Redesigning a minibinder against a Staphylococcus Ohr family peroxiredoxin

Target sequence: MANSLYSTPMISNGGRDGRVFSPDNTFVQTLATPKEMGGQGGNDTNPEQLFAAGYSACFNSALSLILSQNKISDANPEVEITIELLKDDTDNGFKLGADIKVTLENMSQQ

Starting binder, 90 residues: DAAFLITLTLVVPDPANARLALRMVVEALFEIFFGDPADEETVDEIVEEAIERFLEEDDEVEEERERKLGRATIRARLHREGGKLTIELQ

This is the structural model for those sequences.
């Protein structure tokens, strides 16, 4: 497929207690298992936080474009995405949940 | 397959704009989570069902009334049942 506009590789070592990094090391994050999952916690990130950060930015960008296409330029959207790791008792695994809260300030058309 | 439970909360400054705002948010939801916009009729059906149930029945639900003074709270559950979006109202 020759439709790629942008690609950005990331590498993971050590799972939830390791690192994620770009091959050129311009993006590096240390991961730690949260206390809620039996880890030590602290200030290091985790896969759910990285997912929430990326998706909230992407969602806001897509929403902002849609608003602009409808001539609404003052909405100033705030997008909060909370990622949940949920038990799935049917297959003894996990699934993801997302709570998406969108706050708009002004819906006036220009 | 991959089930993704999504709850959508929308806060707008004026209930007169809730329908329009919800439509745009649902469009963004489809683009981000399905990689493709839903057709306009599908979006309109989702939005009208959510608005009708939530706003027209607000006097029956005491415990969720705090969001109706110029704001709307809509819950949606995204289920992958044949690739369709299923919305559950609060």
């Amino acid at each position: 497929m020759a439709n790629s506009l942008y690609s950005t590789p990331m590498i993971s070592n050590g799972g939830r207690d390791g690192r994620v990094f770009s091959p050129d090391n311009t993006f590096v994050q240390t991961l730690a298992t949260p206390k809620e999952m039996g880890g030590q916690g602290g200030n290091d990130t985790n896969p759910e936080q990285l997912f929430a950060a990326g998706y909230s930015a992407c969602f806001n960008s897509a929403l902002s474009l849609i608003l602009s296409q409808n001539k609404i330029s003052d909405a100033n959207p705030e997008v909060e995405i909370t990622i949940e790791l949920l038990k799935d008792d049917t297959d003894n695994g996990f699934k993801l949940g997302a709570d998406i809260k969108v706050t708009l300030e002004n819906m006036s058309q220009q | 397959d991959a089930a993704f439970l999504i709850t959508l909360t929308l806060v707008v400054p004026d209930p007169a704009n809730a329908r329009l705002a919800l439509r745009m948010v649902v469009e963004a939801l489809f683009e981000i989570f399905f990689g493709d916009p839903a057709d306009e009729e599908t979006v309109d059906e989702i939005v009208e069902e959510a608005i009708e149930r939530f706003l027209e029945e607000d006097d029956e639900v005491e415990e969720e009334r705090e969001r109706k003074l110029g704001r709307a709270t809509i819950r949606a559950r995204l289920h992958r049942e044949g690739g369709k979006l299923t919305i559950e109202l609060q």

The site on this peroxiredoxin combined an exposed strand, roughly L96 to L104, with a largely hydrophobic helix face running from Y55 to N70. The binder's first strand paired with the target strand through backbone hydrogen bonds, while its first helix lay against the target helix and reached target M107.

All structures were computed, and calculation rather than measurement decided whether a change strengthened, weakened or maintained binding. Each round's swaps were made on the best design so far and compared with it.

Round 1. L8Y with E27N was predicted to be harmful. Strand residue L8 had rested on target I100, while helix residue E27 only grazed target I66. The variant could not be placed reliably, so crowding by the larger, more polar tyrosine is only a guess.

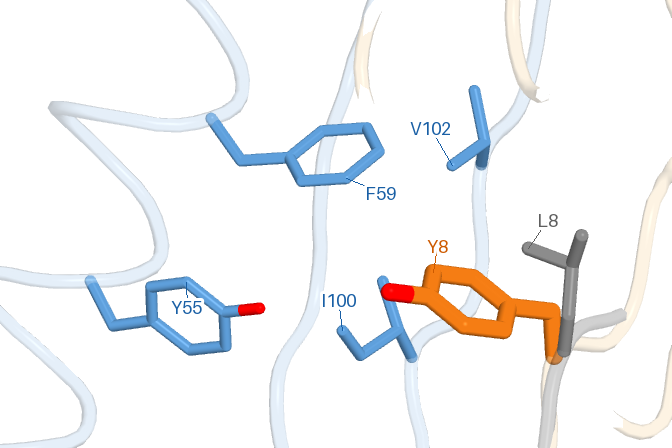
L8Y near target Y55, F59, I100 and V102, with the old side chain gray, the new one orange and target residues blue. The close-ups each come from a single predicted structure, whose polar contacts are dashed; the description keeps to bonds found in a majority of the models.

Round 2. The calculation disfavored V11A with I32L. V11 had paired with target V102 and L104 and touched T103, and I32 had sat against target Y55, C58, F59 and A62. No dependable complex emerged. Alanine's weaker strand preference or leucine's different branching could have been responsible.

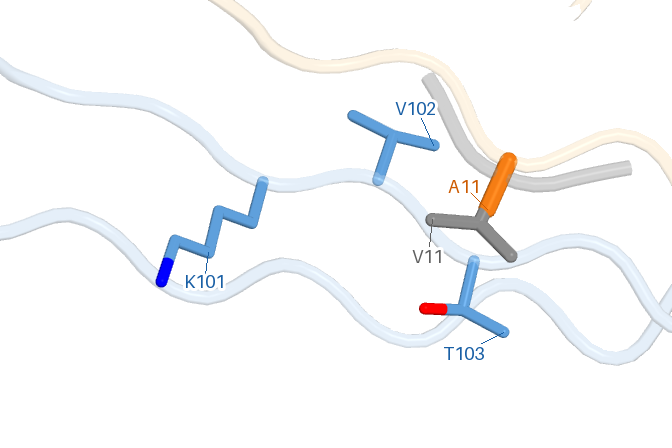
V11A beside target K101, V102 and T103.

Round 3. Together, L10F, V11T, E27Q and E31L were predicted to destabilize the complex. On the binder strand, L10 had contacted target V102 and V11 had paired with the target backbone. Both helix glutamates had merely brushed the target helix. The new binding arrangement was uncertain, leaving the cause open.

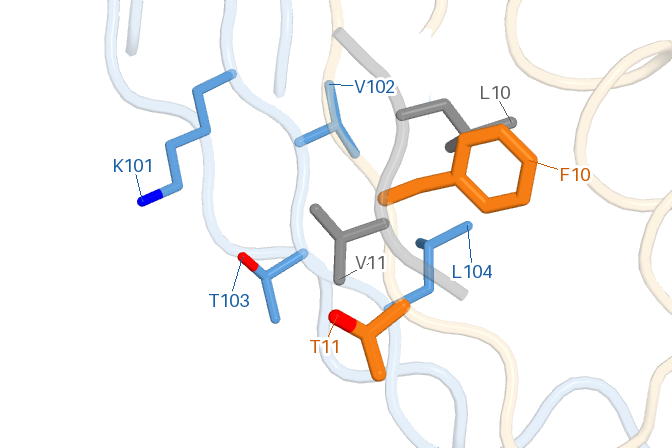
V11T and L10F with target K101 through L104.

Round 4. L5F plus V11L was predicted to be harmless, but brought no gain. Both strand positions kept their backbone hydrogen bonds, while F5 added contact with target K95 and L11 with target K101. Backbone pairing does not directly involve side chains, which may explain the tolerance. The starting design stayed.

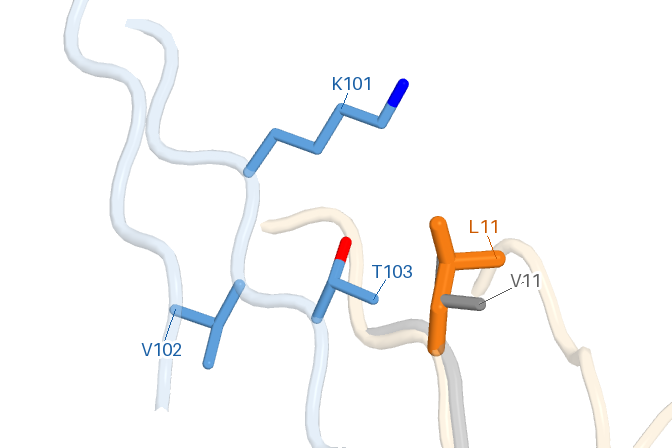
V11L next to target K101, V102 and T103.

Round 5. F4N and T9W left predicted binding about the same and were not kept. N4 gave up most of phenylalanine's contact with target L96. W9, like threonine, paired with target I100 and V102 and lay against K101. Position 9 apparently had room for a large ring.

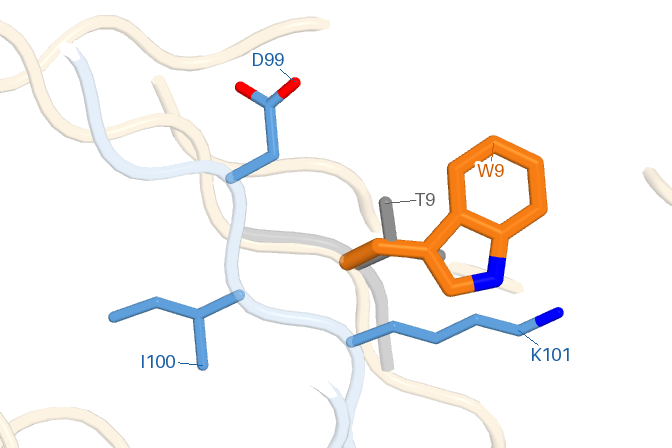
T9W alongside target D99, I100 and K101.

Round 6. I6F with A28I was disfavored by the calculation. Strand residue I6 had touched target I100, and helix residue A28 had nestled against target F59 and L63. Both swaps added bulk where space may have been short, but no trustworthy structure was available to check this.

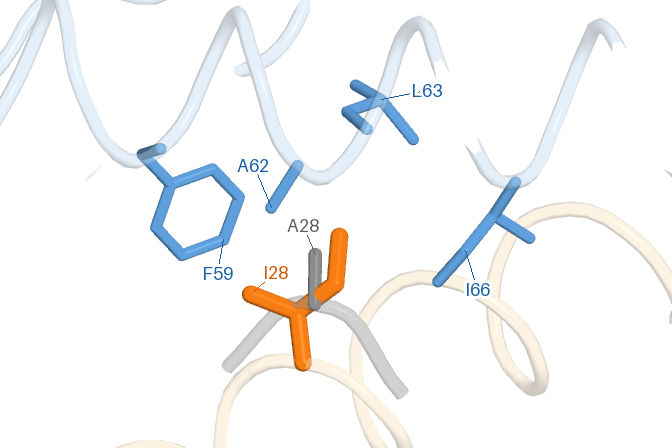
A28I facing target F59, A62, L63 and I66.

Round 7. D1S, L5E, E27L and I32V were predicted to be helpful, and this became the best design so far. E5 formed a salt bridge with target K95, though it held backbone pairing only with A98. L27 settled onto target I66, a more natural partner for leucine than for glutamate. V32 kept target Y55, C58 and F59 but lost A62, and position 1 still made no lasting contact. The new charge pair and hydrophobic contact are plausible contributors, but neither was tested alone.

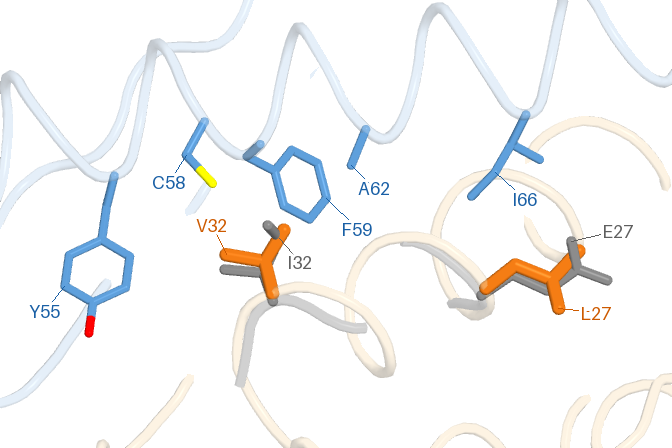
I32V and E27L against target Y55, C58, F59, A62 and I66.

Round 8. P15R with M24L made no real difference to the computed outcome and was set aside. Both sat in the first helix, where position 15 stayed clear of the target. L24 retained target I66 and N70 but lost L67, suggesting that methionine's full reach was dispensable.

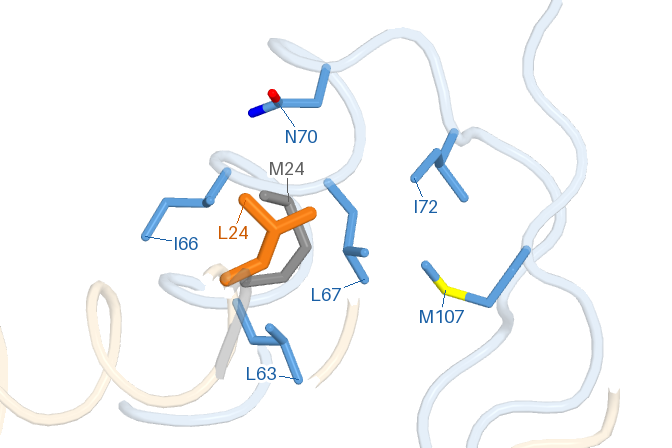
M24L among target L63, I66, L67, N70, I72 and M107.

Round 9. L20Y and A28R were predicted to destabilize the complex severely. In the binder helix, L20 had contacted target I72 and M107, and A28 had faced target F59 and L63. No reliable structure resulted. Forcing a long, charged arginine into that hydrophobic spot is a likely cause, although the tyrosine may have contributed.

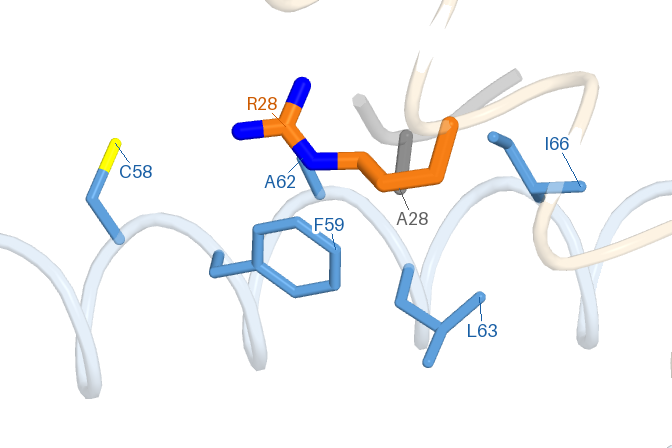
A28R near target C58, F59, A62, L63 and I66.

Round 10. The calculation strongly favored L8V with D14S, making this the best design so far. V8 touched target I100 as leucine had, and loop position 14 had no persistent contact before or after. Elsewhere, binder P13 gained target N106 and binder R80 formed a salt bridge with target D91, while binder T9 and V25 each lost a contact. Valine suits strands and may have fitted more comfortably, but the local contacts do not explain so large a gain.

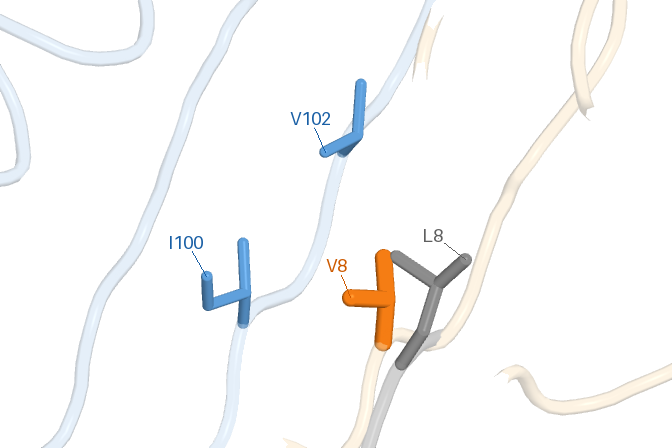
L8V beside target I100 and V102.

Round 11. V8L with V11I was predicted to be harmful. Both strand positions kept their partners, but binder R80 lost its salt bridge to target D91. Restoring leucine also brought back the T9 and V25 contacts, without a net benefit. This fits a preference for valine at position 8, though V11I clouds the comparison.

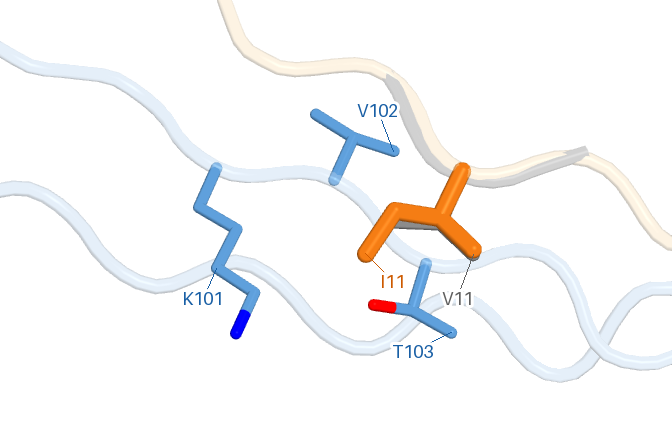
V11I with target K101, V102 and T103.

Round 12. E5K, V12I, L29V and F33H were heavily disfavored by the calculation. K5 kept its backbone pairing but lost the salt bridge, placing a positive charge near target K95. Helix residue F33 had contacted target Y55, F59 and I100, whereas the more polar histidine only grazed Y55. Loop residue I12 still just brushed target L104, V29 kept target F59, and binder R80 lost target D91. The charge reversal and lost aromatic packing seem the likeliest causes.

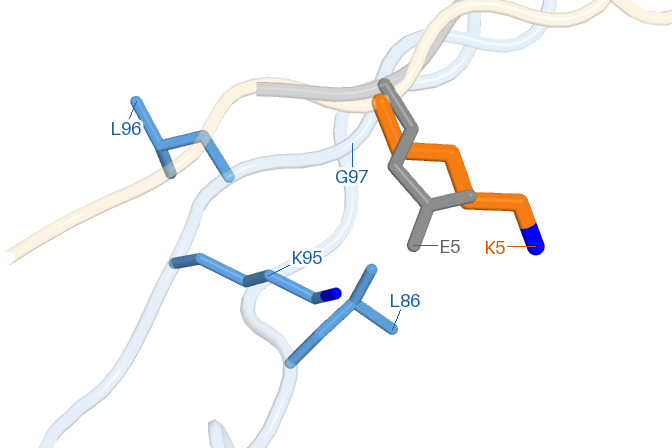
E5K near target L86, K95, L96 and G97.

Round 13. F4Y, L10Y, F33Y and R80K were predicted to destabilize the complex. Y4 and Y10 made only slight contact with target L96 and V102, respectively, and Y33 had no stable partner. Hydroxyl groups may be poorly suited to these nonpolar surfaces. In its loop, K80 formed neither of arginine's salt bridges with target D88 and D91.

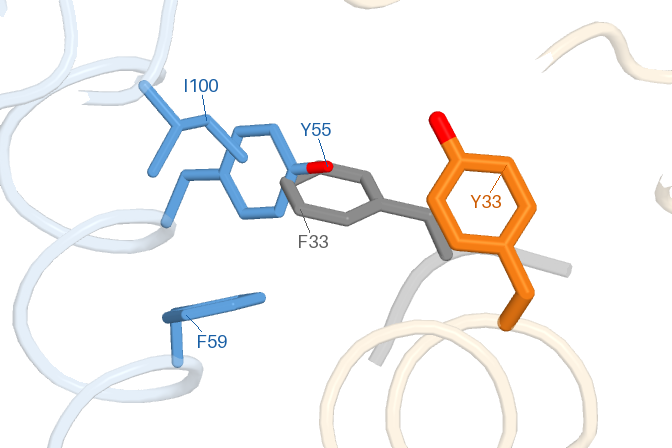
F33Y by target Y55, F59 and I100.

Round 14. For V11I with L27F, the predicted effect was harmful. I11 kept its pairing and added target K101, and F27 still lay on target I66. Binder R80 again lost its bridge to target D91, but the contacts at the swapped positions offer no clear explanation.

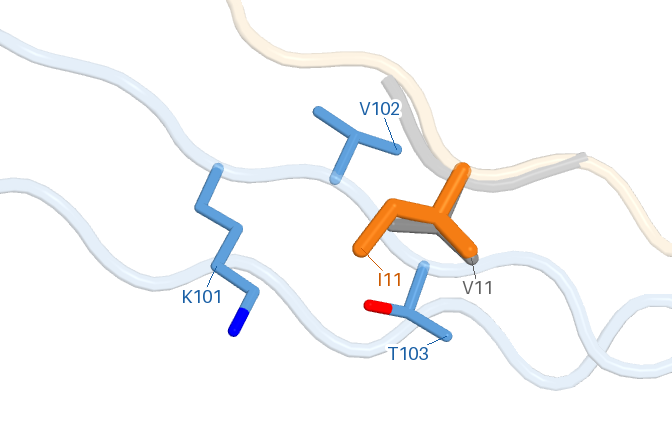
V11I alongside target K101, V102 and T103.

Round 15. The calculation went against I6F with F33M. F6 added target A98 to its contact with I100, but M33 held none of phenylalanine's three partners. Binder E5 lost a backbone bond to target L96, and binder R80 lost target D91. Hydrophobicity alone may not suffice at position 33, although I6F could share the blame.

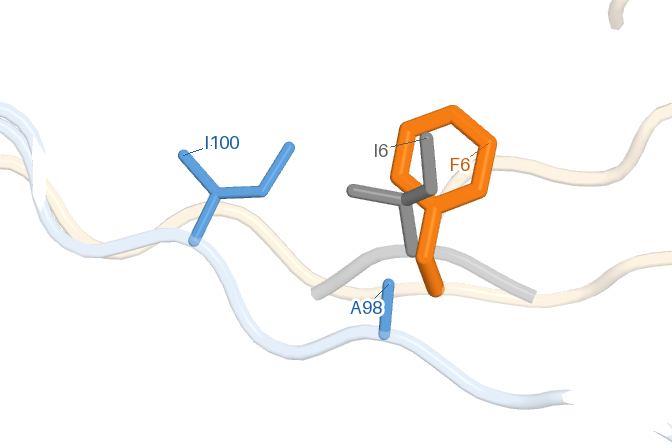
I6F next to target A98 and I100.

Round 16. A3Y, V11I, P13I and L29Y were predicted to be very harmful. The binder strand slipped by two residues: I11 now paired with target I100 and V102, and I13 took over V102 and L104. P13 had covered target L104 through M107. Proline lacks a backbone NH, so replacing it may have allowed this alternative pairing. Y3 barely reached the target, and Y29 kept target F59.

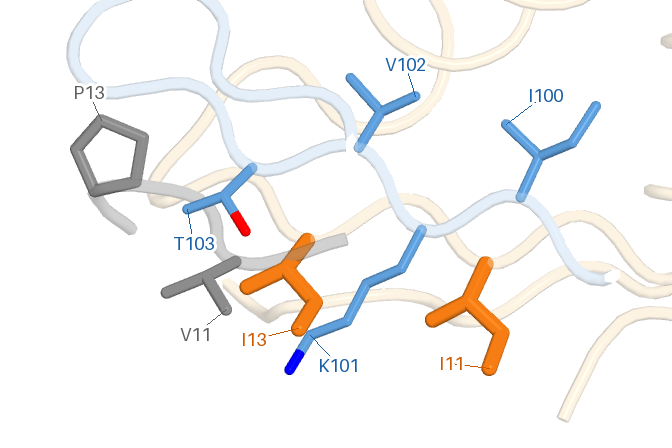
P13I and V11I with target I100 through T103, the old binder overlaid on the new pose.

The best design overall came from round 10 and carried D1S, L5E, L8V, D14S, E27L and I32V. It was predicted to bind far better than the start, with a confidently modelled interface.

Final sequence: SAAFEITVTLVVPSPANARLALRMVVLALFEVFFGDPADEETVDEIVEEAIERFLEEDDEVEEERERKLGRATIRARLHREGGKLTIELQ

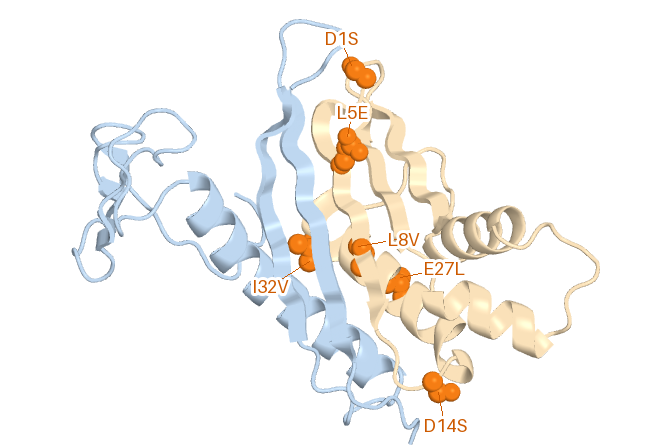
The final complex, with the target pale blue, the binder pale orange and side chains that differ from the start as orange spheres.

For this target, the predictions favor a binder strand paired with target L96 to L104 through positions 5, 7, 9 and 11, followed by P13. Aliphatic I6, V8 and L10 cover target I100 and V102, and valine at 11 is the safest choice, although leucine was tolerated. On the binder helix, they favor hydrophobic residues at 20, 24, 27 and 29, a small A28, a compact V32, and F33 against target Y55, F59 and I100. At the edges, they favor E5 opposite target K95 and R80 opposite target D88 and D91.

The calculations argue against bulk at 28, tyrosine at 8 or 20, rings at 6 or 10, lysine at 5, isoleucine at 11, and replacing P13 or F33. Every swap came with others, so these preferences are inferences from combinations.